Client: The target is the AlNc14C3G490 protein from Albugo, or possibly one domain of it: MPTDSELLKVAALMVMRAKAIQNRLLTVQNSIRCESLEIEILEEETLNSENRLREIEIYIVEVQEDMDACHSGMTYQEYSSELRELQAERHGELDLLQQSFLMRKSHEEKKRELEVNEASLQTNLKELHMQCCNLWDWVSQTSQHAITPPLKCL

My starting design is an 89-residue minibinder: MLDEILDEDLTEEEKEAIKEALKMLMENPEGAKLFYNIAKKLLEDEEYREKIKKDLGEDGPMFNIVKNFAKAVYFKVGEEMRKKEEEEQ

How does it sit?

Consultant: Its four helices meet a helical face of the target. Binder helix 1 reaches target Val15, Lys19, His129 and Trp136, while the others cover the stretch from target Asp4 to Met16. Every structure here, and every gain, loss or tie, is computed rather than measured. Each candidate is compared with the parent, the best design so far, and its mutations carry forward only if it wins.

Client: Consider the binder mutations E14L, L25I, I52V and D55N. Do they raise, lower or preserve binding?

Consultant: They lower predicted binding sharply, leaving no reliable placement. Leucine cannot keep binder Glu14's salt bridge to target Lys19, which may contribute.

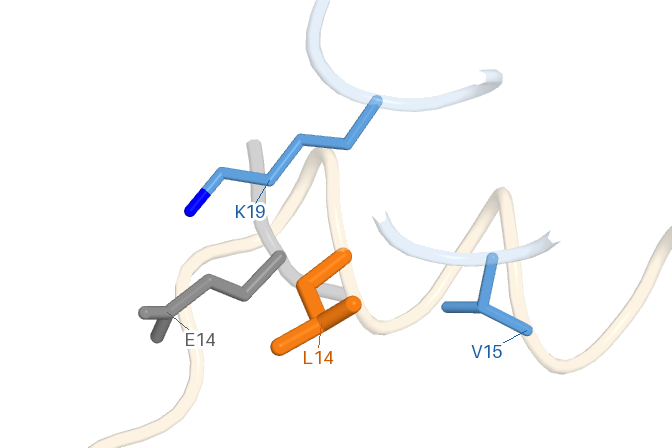
E14L beside target Val15 and Lys19, with the old side chain gray, the new one orange and the target's residues blue. Only one of the repeated predictions is pictured each time, with dashes for its possible hydrogen bonds; only those that persist from model to model count as bonds in the text.

Client: What is the expected affinity change for E20N with L25F?

Consultant: A large decrease. In the parent, binder Glu20 rests on target Ala18 and Leu125, and binder Leu25 on target Trp136. The candidate's position is too uncertain to say what replaces those contacts.

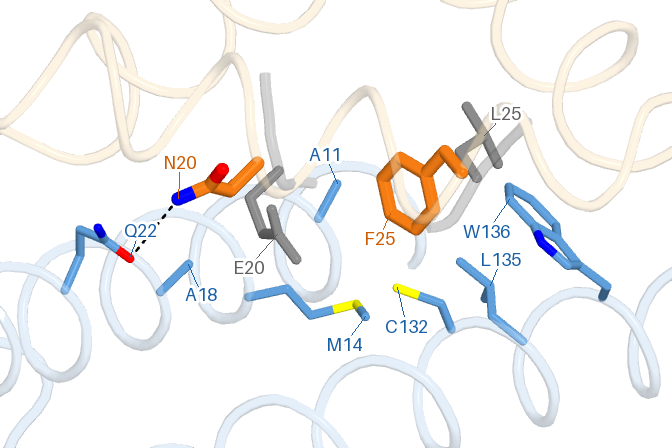
E20N and L25F near target Ala18, Gln22 and Trp136.

Client: Would E13G, E14R, E16R and I65M bind less well than the parent?

Consultant: Yes, far less well, by prediction. Binder Arg14 puts a positive charge beside target Lys19, probably turning attraction into repulsion. Binder Gly13 also loses target Asn23, and binder Met65 loses target Met16.

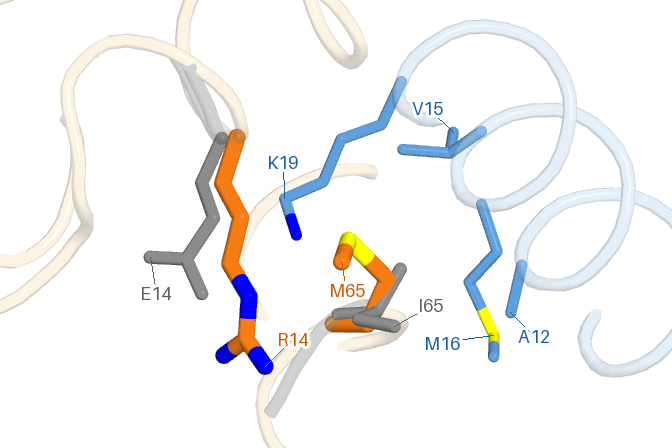
I65M and E14R with target Ala12, Val15, Met16 and Lys19.

Client: With L25F and I65L, is binding tightened or loosened?

Consultant: Greatly loosened, as modelled, with no trustworthy pose. The parent's Ile65 fits against target Ala12, Val15 and Met16. Both mutations stay hydrophobic, so shape may be the difficulty. The starting design remains the parent.

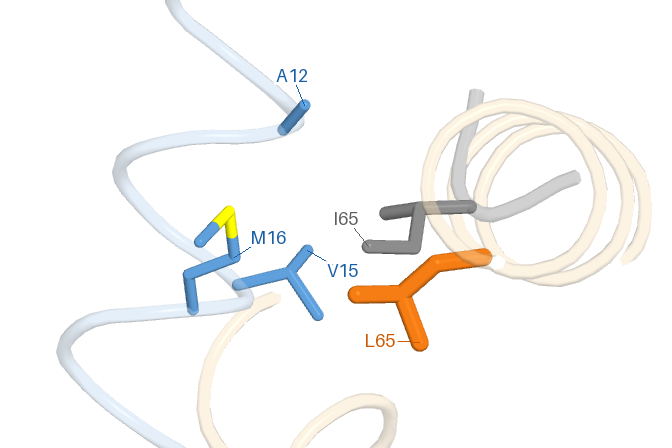
I65L with target Ala12, Val15 and Met16.

Client: Do E13L and E20N improve complementarity at the interface?

Consultant: No, predicted binding worsens. Binder Leu13 adds target Lys19 and Gln22 to its contact with Asn23, but binder Asn20 leaves target Ala18 and Leu125. Binder Ala21 and Met24 also lose nonpolar contacts, and these losses seem to outweigh the gain.

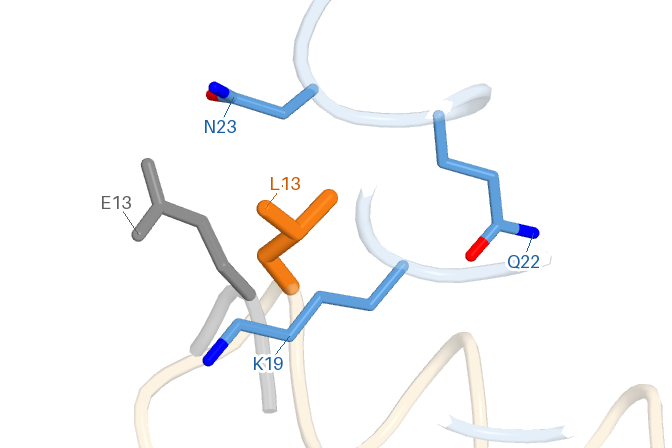
E13L with target Lys19, Gln22 and Asn23.

Client: I'm curious whether E20K, M24E, P61V and M62D hold the target more firmly.

Consultant: No, much less firmly, the predictions say. Binder Glu24 hydrogen-bonds to target His129 but loses Leu128, binder Lys20 only grazes the target, and binder Asp62 gives up target Lys9 and Ala12. Binder Val61 reaches Lys9 instead, but charges in place of methionine packing look costly.

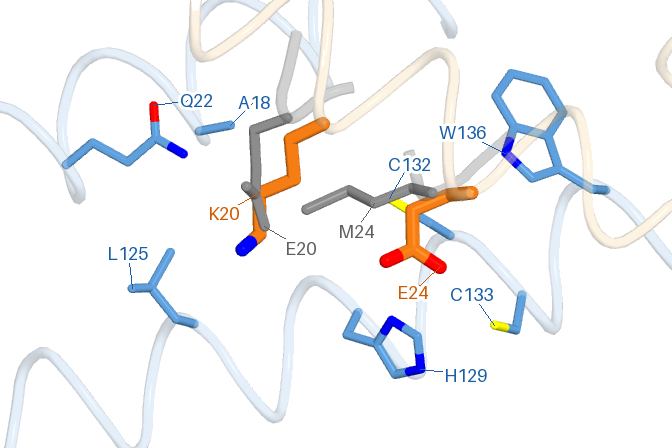
M24E and E20K near target Leu125, His129 and Cys132.

Client: Consider E13M, M24L, L25F and F69L. Is binding raised, lowered or preserved?

Consultant: Lowered heavily, in the prediction. Binder Phe25 gains target Met14, but binder Leu24 loses target Leu128, and binder Leu69 only brushes target Ala11, which phenylalanine covers. Contacts elsewhere shift too, so no single mutation takes the blame.

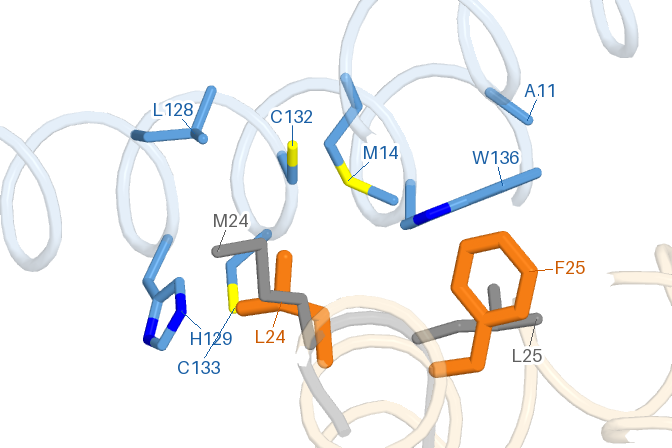
M24L and L25F near target Met14, Leu128 and Trp136.

Client: What affinity change is expected from E20V with Y48N?

Consultant: A decrease. Binder Val20 meets target Gln22 instead of Ala18 and Leu125. Binder Asn48 loses tyrosine's packing and hydrogen bond with target Asp4. Both side chains may simply be too short.

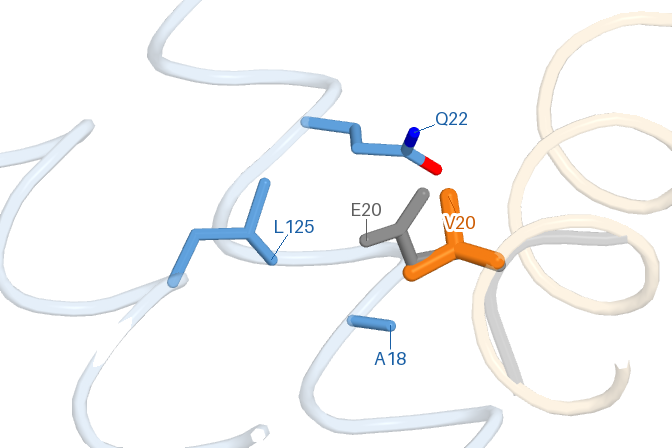
E20V with target Ala18, Gln22 and Leu125.

Client: Would M24Q, E27M, E30K and I38A bind less well than the parent?

Consultant: Yes, predicted binding is far weaker, and no dependable pose emerges. Methionine is a poor substitute for binder Glu27's hydrogen bond to target His129, and alanine would hardly fill binder Ile38's place against target Asp4 and Leu8.

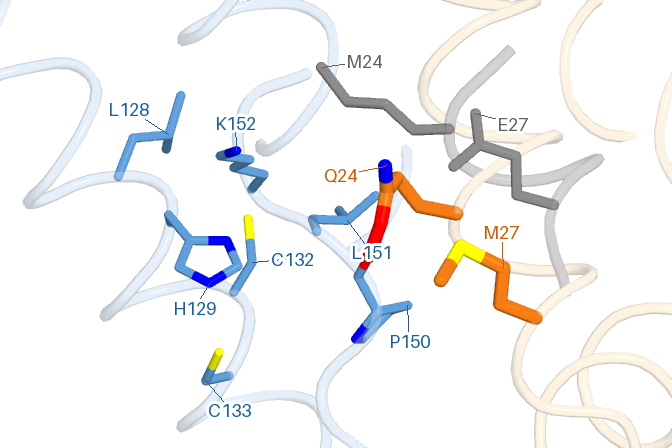
M24Q and E27M near target Leu128, His129 and Cys132.

Client: Do E16M, A17P, F35W and L56E tighten or loosen binding?

Consultant: They loosen it greatly in the model, which cannot place the binder with confidence. Proline may disturb helix 1 where binder Ala17's backbone bonds to target Gln22. Tryptophan might crowd binder Phe35's site among target Leu7, Ala11 and Trp136.

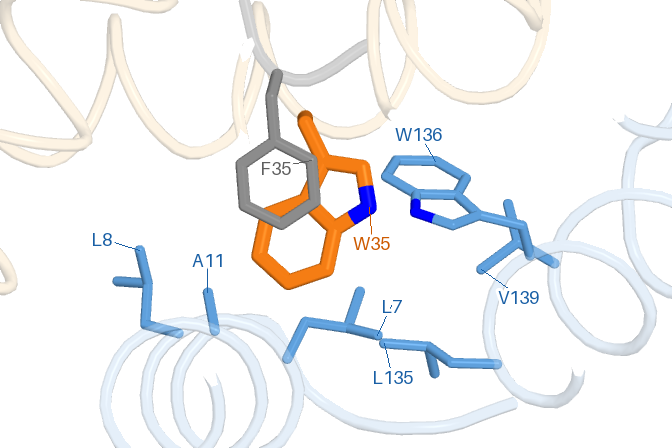
F35W with target Leu7, Ala11 and Trp136.

Client: Do A17P, A21I, L25F and F69Y improve the fit?

Consultant: No, computed binding worsens greatly. Binder Ile21 touches more of the target, including Met14 and Leu128, but the binder loses its backbone bond to target Gln22 and its salt bridge to Lys19. Added bulk may be unseating helix 1.

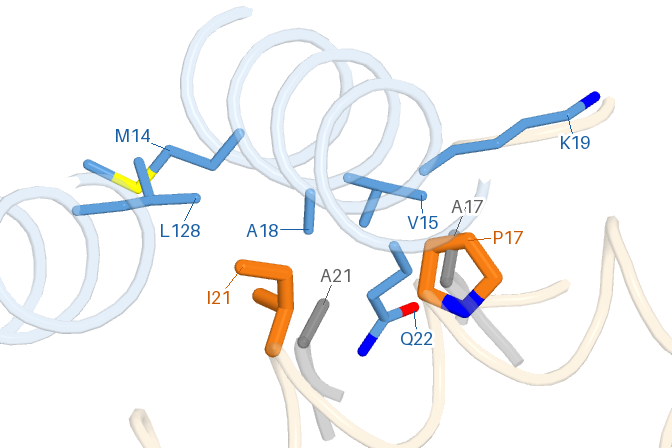
A17P and A21I near target Met14, Val15, Gln22 and Leu128.

Client: I'd like to know whether A17V with I38A grips more firmly than the parent.

Consultant: No, the predicted grip is far weaker, and the pose is unresolved. Branched valine may fit badly where binder Ala17 nestles against target Val15 and Lys19, while I38A trims the side chain covering target Leu8.

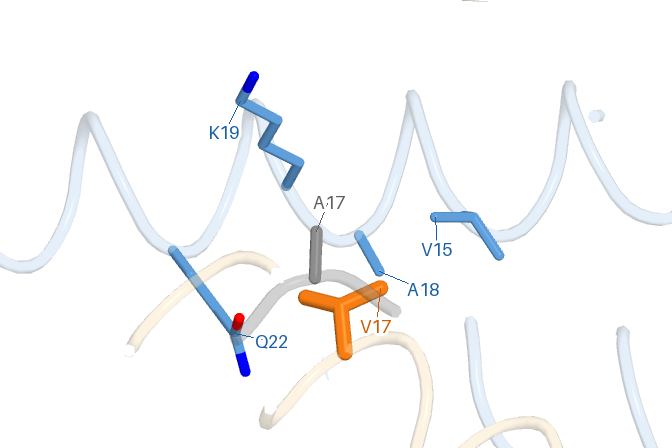
A17V with target Val15, Ala18, Lys19 and Gln22.

Client: Consider E27S with E30S. Do they raise, lower or preserve binding?

Consultant: They roughly preserve predicted binding. Binder Ser27 keeps the hydrogen bond to target His129, and binder position 30 skims target Ser140 either way. Neither negative charge seems necessary. The parent is still the starting design.

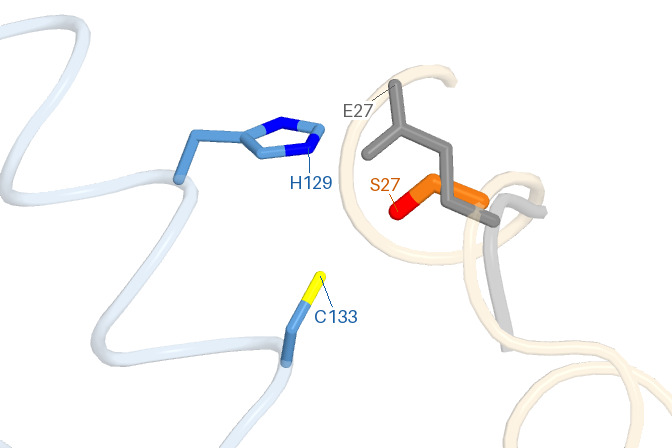
E27S with target His129 and Cys133.

Client: What is the expected affinity change for E13D, E20D, M24L and K41I?

Consultant: A large decrease, with no convincing pose. Isoleucine cannot form binder Lys41's salt bridge to target Asp4, and the aspartates have less reach than the glutamates they replace. Which matters most is unclear.

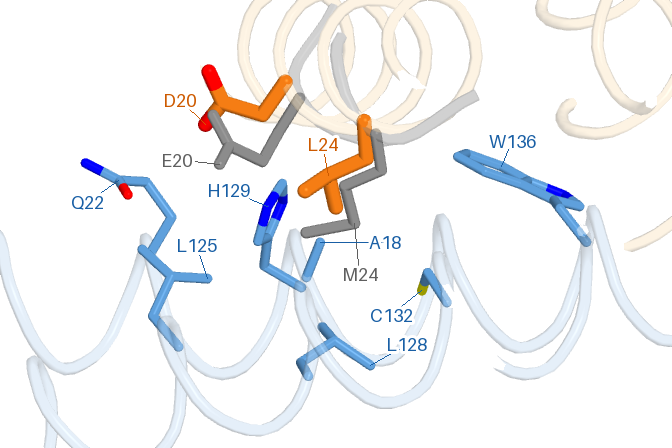
M24L and E20D near target Ala18, Leu125 and Leu128.

Client: Would E20F with M24A bind less well than the parent?

Consultant: No, it is predicted to bind better. Binder Phe20 keeps target Ala18 and Leu125 and adds Leu128 and His129, which binder Met24 covers in the parent. The small Ala24 touches the target only lightly and may make room for the ring, which suits this largely nonpolar patch. The pair carries forward as the new parent.

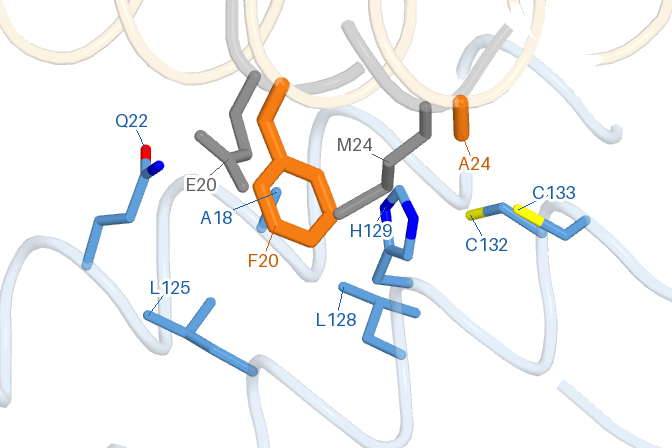
E20F and M24A with target Ala18, Leu125, Leu128 and His129.

Client: With E27K, G31A, F35Y and L56V, is binding tightened or loosened?

Consultant: Tightened, going by the prediction. Binder Tyr35 keeps most of phenylalanine's packing and adds hydrogen bonds to target Trp136 and the backbone of target Leu7. Binder Ala31 gains contact with Trp136. Binder Lys27 both bonds to and lies against target His129, while binder Val56 retains target Lys9. The mutations share the credit and all carry forward.

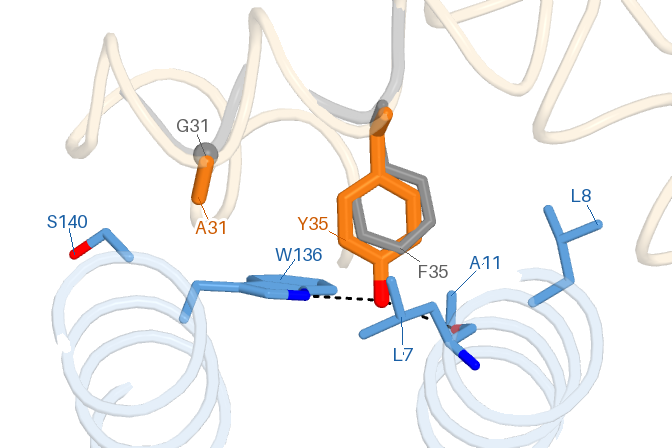
F35Y and G31A with target Leu7, Ala11 and Trp136.

Client: Which design is best overall?

Consultant: That last candidate, combining E20F, M24A, E27K, G31A, F35Y and L56V. It is predicted to bind far better than the start, with a confidently modelled interface.

Its sequence is: MLDEILDEDLTEEEKEAIKFALKALMKNPEAAKLYYNIAKKLLEDEEYREKIKKDVGEDGPMFNIVKNFAKAVYFKVGEEMRKKEEEEQ

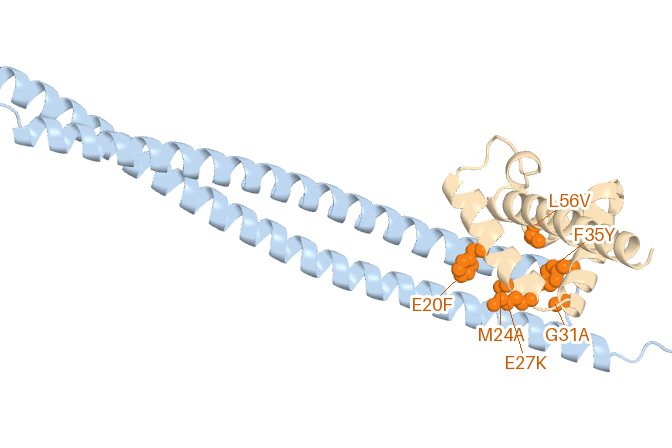
The final complex, with the target pale blue, the binder pale orange and side chains differing from the start as orange spheres.

Client: So what does this target want from a binder?

Consultant: The predictions favor an aromatic ring at binder position 20 against target Leu125 and Leu128, paired with a small residue at 24. Around target Trp136, they favor binder Leu25, Ala31 and Tyr35, whose ring packs while its hydroxyl can bond. Binder Ile38, Met62, Ile65 and Phe69 give nonpolar cover from target Leu7 to Met16.

The best design also keeps polar partners: binder Glu14 for target Lys19, binder Lys41 and Tyr48 for target Asp4, and a hydrogen-bonding side chain at binder 27 for target His129.

The predictions disfavor candidates with a positive charge at binder 14, proline or valine at 17, short or charged replacements at 20, phenylalanine at 25, or alanine at 38. Those mutations always come with others, so each warning is an inference.